How can a small helical protein grip a surface where greasy side chains, exposed backbone and charged groups lie side by side? It has to cover the nonpolar parts without leaving the polar ones stranded. The target here is a DUF2141 domain-containing protein from Cytophagales, and its site is built from strands and loops.

Target sequence: MLQSIVILFWSLFSPDILELRVEGIEENKGVIRIAFYDSEAIHLDEEEVTYYHEEQVTNSGTMDIQIDIPSGDYSVAIYHDLNADKQLNKNMFGIPKEPYGFSNNVMGMFGPPSFEEAKIEFPKTNRIIINLR

The starting binder has 68 residues and meets the site mainly through its second helix.

Starting sequence: DKRREKFKSLMAEGRAMMEALQKELAAAKGDKKKEAEIEKQIEELRDDATSLQMYYIFPKDDDDEFFQ

A model of the two together, with the target as the first chain:
């Protein structure tokens, strides 16, 4: 009885944890930068990110990241900031080629996916896998 | 804001390029070599436009003057 009461209290006050697996990490350096957006209106905005998380890369291949966030609908964008000098190969816009990914592993017709294409319902979906590209 | 306007301008250019490539792809129907070349350009543009978006929302540790 006493142990059952303690377990119940712990469950009621424990935050929900999103388990994010990042796959396709080609270099063991830099930072995985993670942005959460809770609406189409702010999706991929430069100033109005809902939650931000970052994790130092500790190995190539796969990283498992646990993130404490409230319940809600989110699009998730990740970026492998290699912290490389400006000598990286640059794309047609003059931007360094650094890996990225989105929840649901989607892309849009032109470029990045819409909020709806990337949307997850947390904590109904509490584990996601994002493949860096 | 100059940063936002540069981003918008580059993305508008990218969208116009994508529209042109999609028309070229349709016009190349039946020419497998040309279709493959255009499809590769479309994929490269999609990737580059997405990288621009990510660079715009995830700046480097120091402010980058690219958008200045």
């Amino acid at each position: 009885m006493l142990q059952s009461i303690v377990i119940l209290f712990w469950s009621l006050f424990s935050p929900d944890i999103l388990e994010l697996r990042v796959e396709g990490i080609e270099e063991n350096k830099g930072v995985i930068r993670i942005a959460f957006y809770d609406s189409e209106a702010i999706h991929l905005d430069e100033e109005e990110v809902t939650y931000y998380h970052e994790e130092q890369v500790t190995n190539s291949g796969t990283m498992d990241i646990q993130i404490d966030i409230p319940s809600g609908d989110y699009s998730v964008a990740i970026y492998h900031d290699l912290n490389a000098d400006k000598q990286l190969n640059k794309n047609m816009f003059g931007i360094p080629k650094e890996p990225y990914g989105f929840s649901n592993n989607v892309m849009g017709m032109f470029g990045p996916p819409s909020f709806e294409e990337a949307k997850i319902e947390f904590p109904k979906t509490n584990r996601i896998i994002i493949n860096l590209r | 804001d100059k940063r936002r306007e540069k981003f918008k301008s580059l993305m508008a250019e990218g969208r116009a390029m994508m529209e042109a490539l999609q028309k070229e792809l349709a016009a190349a129907k039946g020419d497998k070599k040309k279709e493959a070349e255009i499809e590769k350009q479309i994929e490269e543009l999609r990737d580059d436009a997405t990288s621009l978006q990510m660079y715009y929302i995830f700046p480097k540790d120091d402010d980058d003057e690219f958008f200045q």

All structures here are computed, as is every verdict on whether binding grows, weakens or holds; nothing is measured. Mutations are always in the binder, and target residues are marked as such. Each candidate is made from, and compared with, the current lead, initially the starting design.

What happens with Q53V and P59H, both on the second helix? The pair is predicted to improve binding and becomes the current lead. V53 gives up the glutamine's contact and backbone hydrogen bond with target L44, but still rests on target P112. P59 had no steady partner, whereas H59 lies against target Y79 and hydrogen-bonds to it and to target E98. That new polar anchor is a plausible source of the gain, though neither mutation is tested alone.

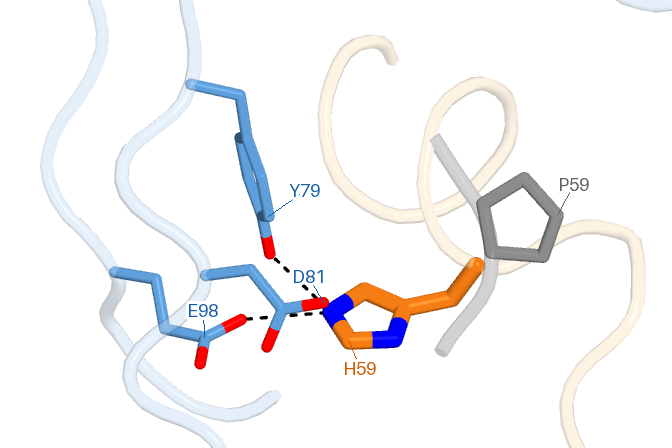
P59H near target Y79, D81 and E98, with the old side chain in gray, the new one in orange and target residues in blue. Dashes in these pictures mark polar contacts in a single prediction; the text counts only contacts that most of the models share.

How does the binder fare with M18L, Y55L and F66L? These are expected to hurt, so the current lead stays. On the first helix, L18 still meets target F110. The aromatic rings covered more than their replacements do: Y55 spanned target I95 and P96, and F66, in the tail, reached target K90, G94, I95 and P96. Both leucines touch only target I95, suggesting that this loop is now too thinly covered.

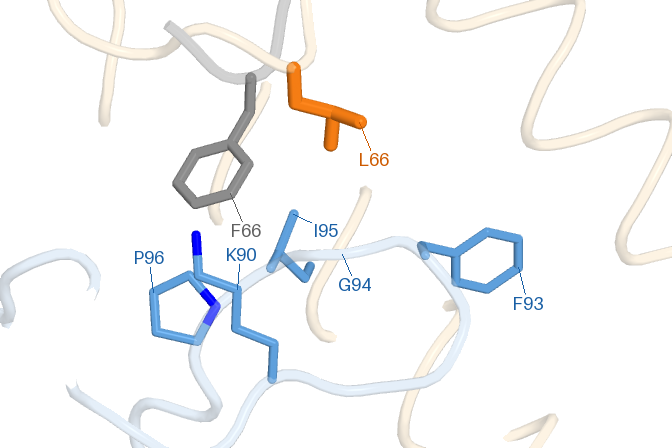
F66L beside target K90, F93, G94, I95 and P96.

What if L52K and Y55E put charges on the second helix? Predicted binding is greatly impaired, and the candidate is dropped. L52 sat against target F93 and I95, but K52 finds no lasting contact. E55 leaves target I95 and P96 and only grazes target Y79. Burying a charge against hydrocarbon costs hydration with little in return, which probably explains why both come away from this patch.

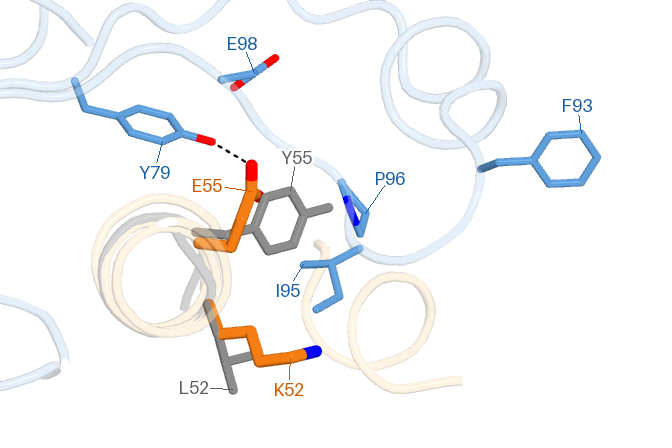
Y55E and L52K with target Y79, F93, I95, P96 and E98.

What comes of E43L, Y55R and H59E? Binding is expected to stay about the same, and the current lead is kept. L43 loses a faint contact with target R133. R55 still lies along target I95 and P96, as arginine's long stem allows, and adds a salt bridge to target D85. E59 retains the hydrogen bond to target Y79 but loses the one to target E98, and places its negative charge near that residue and target D81. Gains and losses may cancel.

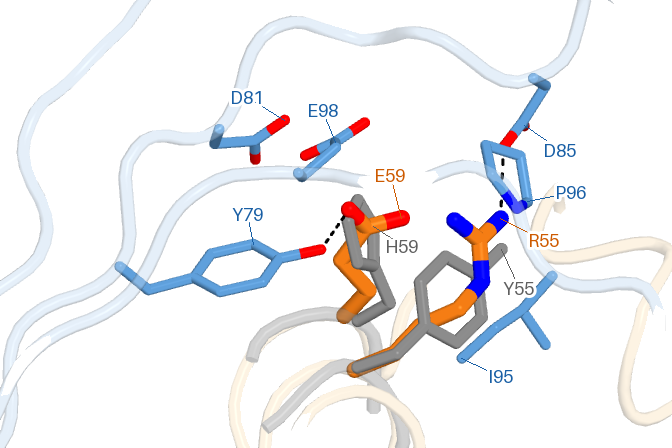
Y55R and H59E among target Y79, D81, D85, I95, P96 and E98.

What is the effect of R46M with F58L? The combination is predicted to impair binding severely and is discarded. R46 lay along the target loop from M107 to G111, hydrogen-bonding to the backbone of target G108 and M109. Methionine cannot donate those bonds and merely brushes the loop. Farther along the helix, F58 covered target R33, A35, A77 and Y79, of which L58 keeps only Y79. Either loss could matter.

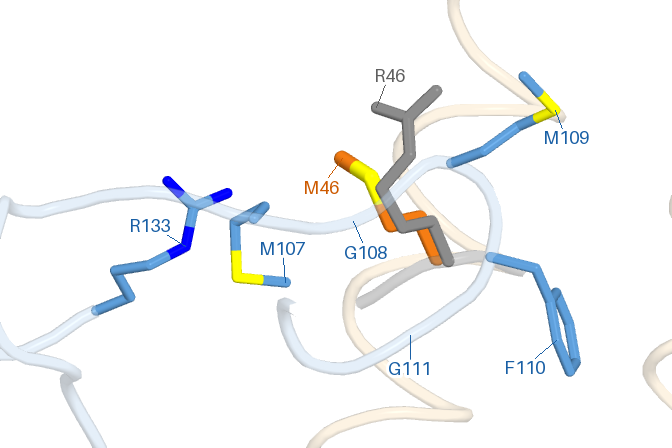
R46M at target M107, G108, M109, F110, G111 and R133.

How do I38L, A49I and F66L perform together? They are expected to help, and all three pass into the new current lead. Position 38 has no steady target contact before or after. A49 scarcely reached target F93 and F110, while I49 nestles against both rings and target G111, probably filling a nonpolar gap. L66 holds target G94 and I95 but releases K90 and P96. Binder D48 also gains a salt bridge to target K97. Since F66L appears here too, it need not have caused the earlier setback.

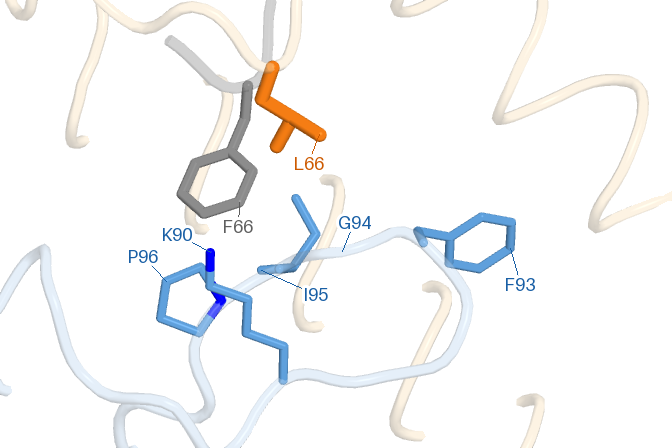
F66L alongside target K90, F93, G94, I95 and P96.

What follows from L52F, Y55Q and D62W? A large loss of binding is predicted, leaving the current lead in place. Although bigger than leucine, F52 keeps only target I95 and loses target F93, so shape seems to matter as well as greasiness. Q55 touches target Y79 and I95, trading the ring's nonpolar contact with target P96 for a hydrogen bond to its backbone. In the tail, W62 removes a negative charge near target D85 but finds no stable partner.

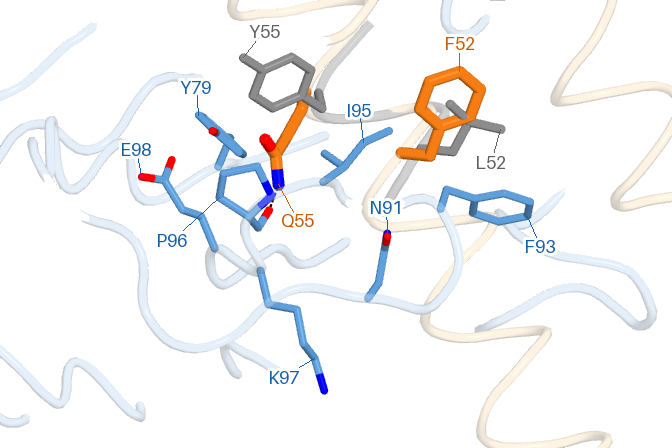
Y55Q and L52F with target Y79, F93, I95, P96 and E98.

Where do I49V and I57F take the design? They are predicted to impair binding and are not kept. V49, a carbon shorter, still touches target F93 and G111 but no longer F110. F57 leaves target L44 for target A35, Y37, D45 and E46. Its wider reach brings no net benefit, perhaps because the ring crowds acidic groups or because the loss at position 49 outweighs it.

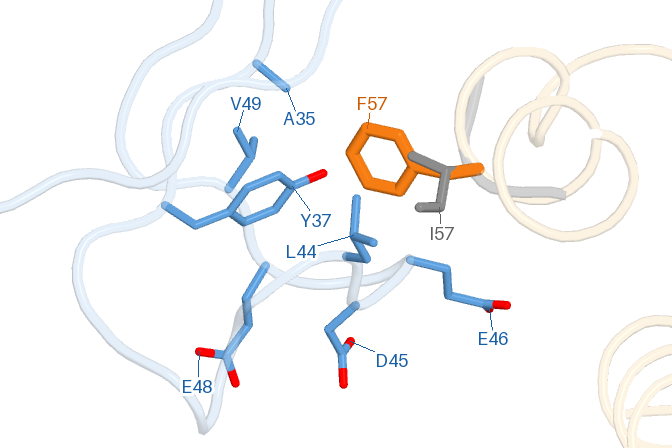
I57F near target A35, Y37, L44, D45 and E46.

What about D62E and D63N in the tail? Expected binding is essentially unchanged, so the current lead stands. D62 sat near target D85 and E62 sits near target D81, swapping one like-charge neighbour for another. Neither D63 nor N63 engages the target steadily.

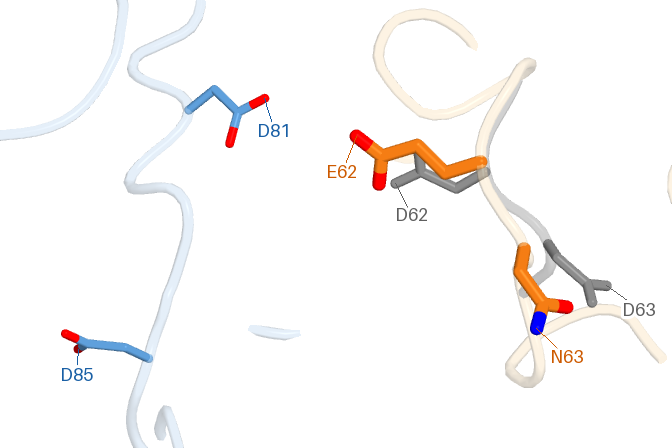
D62E and D63N near target D81 and D85.

How does the interface respond to L45Q and L66A? The prediction is little change, and neither mutation is adopted. L45 rested on target F93, whereas Q45 only skims target M92 and F93. A66 likewise keeps just a trace of the contact with target G94 and I95, although binder F67 now meets I95 and may compensate. Both leucines appear peripheral.

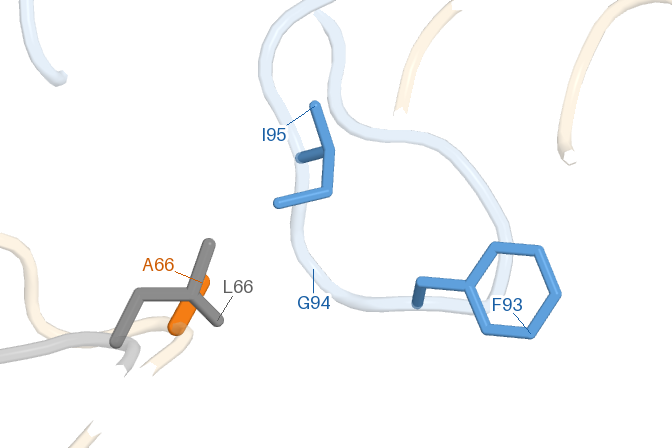
L66A beside target F93, G94 and I95.

What do L45I and F58D do? They are expected to hurt, and the current lead remains. I45 slips off target F93 and grazes target M92. D58 retains target Y79 but abandons target R33 and A35, forming no salt bridge with the arginine. Because position 45 has already tolerated losing its hold, replacing the ring at 58 with a small acid is the likelier cause.

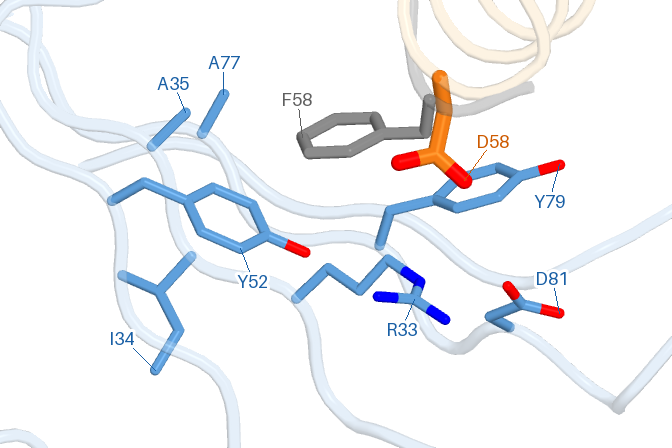
F58D with target R33, A35, Y52, A77, Y79 and D81.

What results from E43N and L45E? Binding is predicted to hold roughly level, so the current lead is retained. N43 gives up the salt bridge that E43 makes with target R133, and E45 has only glancing contact with target M92 and F93. These positions probably lie at the wet rim, where salt bridges are worth little and a charge can stay hydrated.

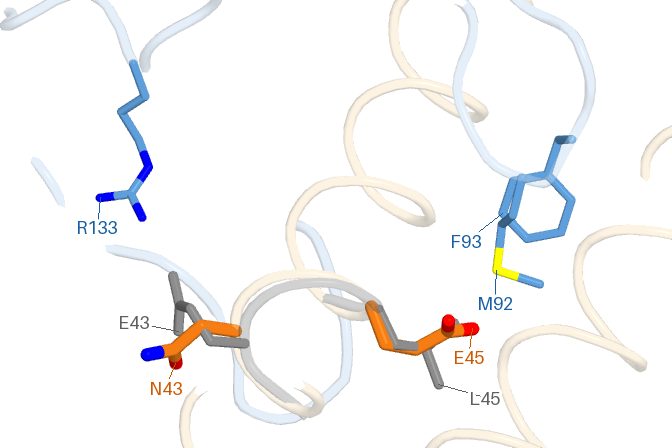
L45E and E43N near target M92, F93 and R133.

How do M18E, I49A and T50A compare with the current lead? They are predicted to impair binding and are set aside. E18 still touches target F110, but brings an acid to a nonpolar ring. A49 keeps target F110 while losing target F93 and G111. A50 stays against target Y100, M107 and P112 and picks up G111, but falls short of target F102. Binder R46 also loses its hydrogen bond to target G108. The smaller side chains likely loosen the middle of the interface.

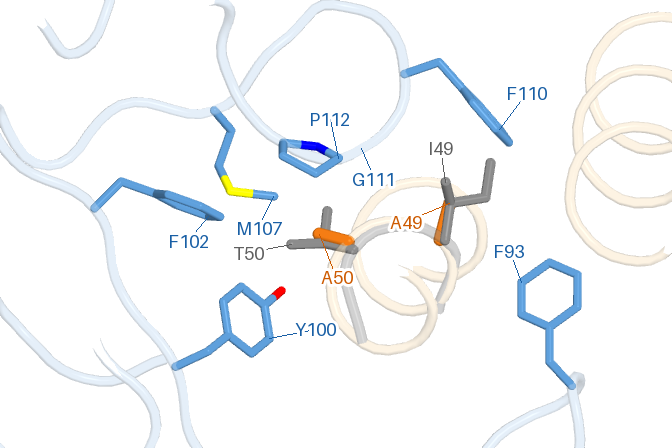
T50A and I49A among target F93, Y100, F102, M107, F110, G111 and P112.

What is the outcome of R4Y with F58L? This pairing is expected to hurt and is not carried forward. On the first helix, R4 formed a salt bridge with target E46, and Y4 offers no steady contact in its place. L58 touches target A35 and Y79 but misses target R33. Leucine may lack the reach for this strand surface, though the lost bridge could contribute.

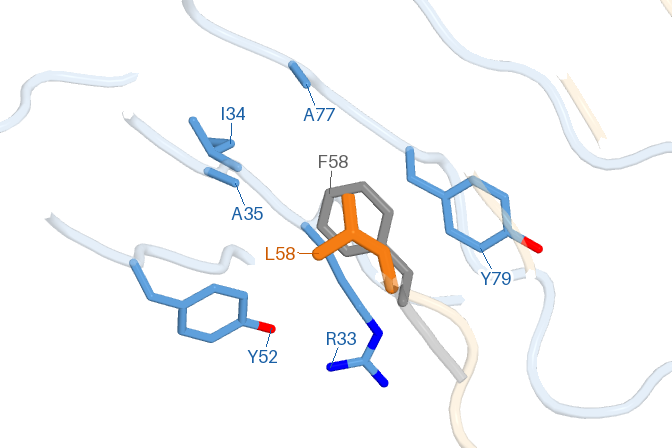
F58L facing target R33, A35, Y52, A77 and Y79.

And F58L, K60L and L66Y? Weaker binding is predicted, so the current lead stays. L58 again lets go of target R33. L60 moves from target E46 onto target R33 and Y52, removing a positive charge from an acidic neighbourhood. Y66 keeps target G94 and I95 and adds a hydrogen bond to the backbone of target F93. These additions do not offset the losses. Every candidate lacking F58 fares worse, which implicates the ring without isolating it.

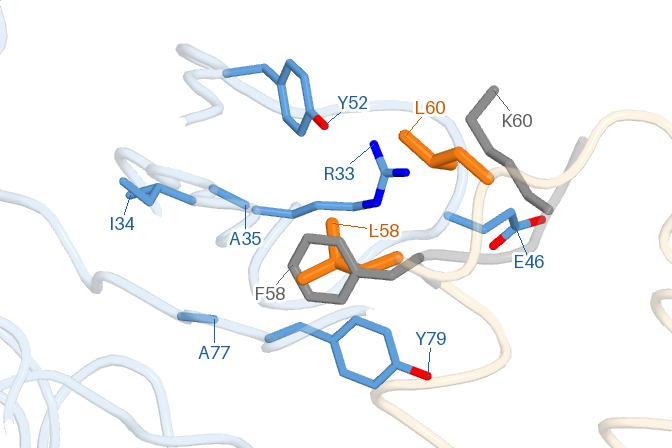
F58L and K60L with target R33, A35, E46, Y52 and Y79.

What happens with T50Q and L52P? They are expected to hurt badly and are rejected. Q50 hydrogen-bonds to the backbone of target G108 and G111 and keeps target Y100 and M107, but loses target F102 and P112. P52 holds target I95 and loses target F93. Proline also lacks the amide hydrogen a helix needs, so it may distort the main binding helix; binder R46 does lose its bond to target M109.

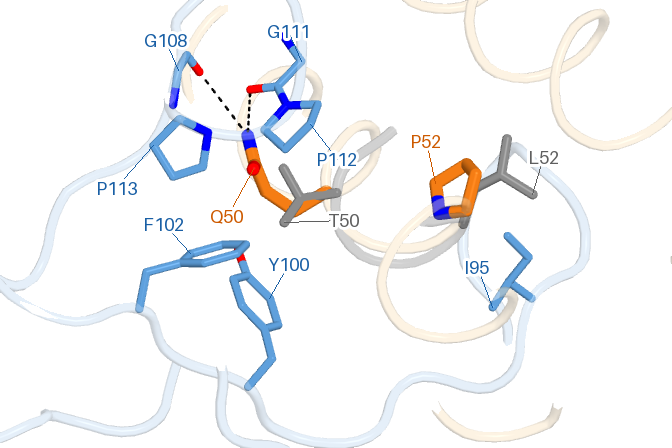
T50Q and L52P near target I95, Y100, F102, G108, G111 and P112.

The best design overall carries I38L, A49I, Q53V, P59H and F66L. It is predicted to bind far better than the start, with a confidently modelled interface.

Final sequence: DKRREKFKSLMAEGRAMMEALQKELAAAKGDKKKEAELEKQIEELRDDITSLVMYYIFHKDDDDELFQ

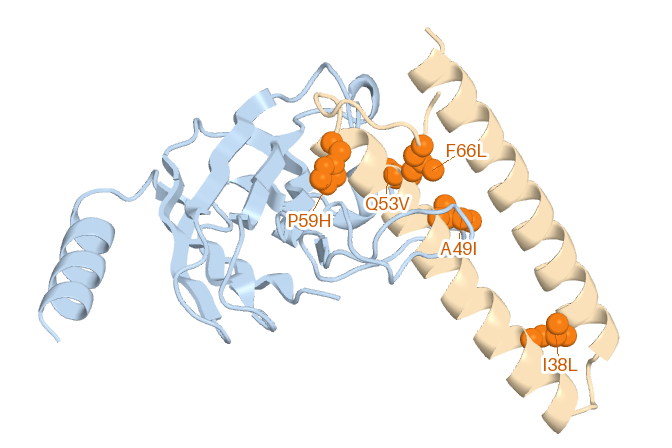
The whole final complex, with the target in pale blue, the binder in pale orange and the side chains that differ from the start as orange spheres.

For this target, the predictions favor a closely fitted second helix with a nonpolar middle and polar anchors on either side, although all the evidence comes from grouped mutations. They favor isoleucine at 49 between target F93 and F110, a compact threonine at 50 reaching target F102, and leucine at 52 across target F93 and I95. Position 55 suits a side chain that spans target I95 and P96, such as tyrosine or arginine, and 58 suits phenylalanine over target R33, A35 and Y79. The favored anchors are R46, bonding to the backbone of target G108 and M109, and H59, bonding to target Y79 and E98. Positions 43, 45, 62, 63 and 66 look more forgiving. The predictions argue against shrinking 49, 50 or 58, stripping the hydrogen-bond donors from 46, and putting a charge, a bulky ring or a proline at 52.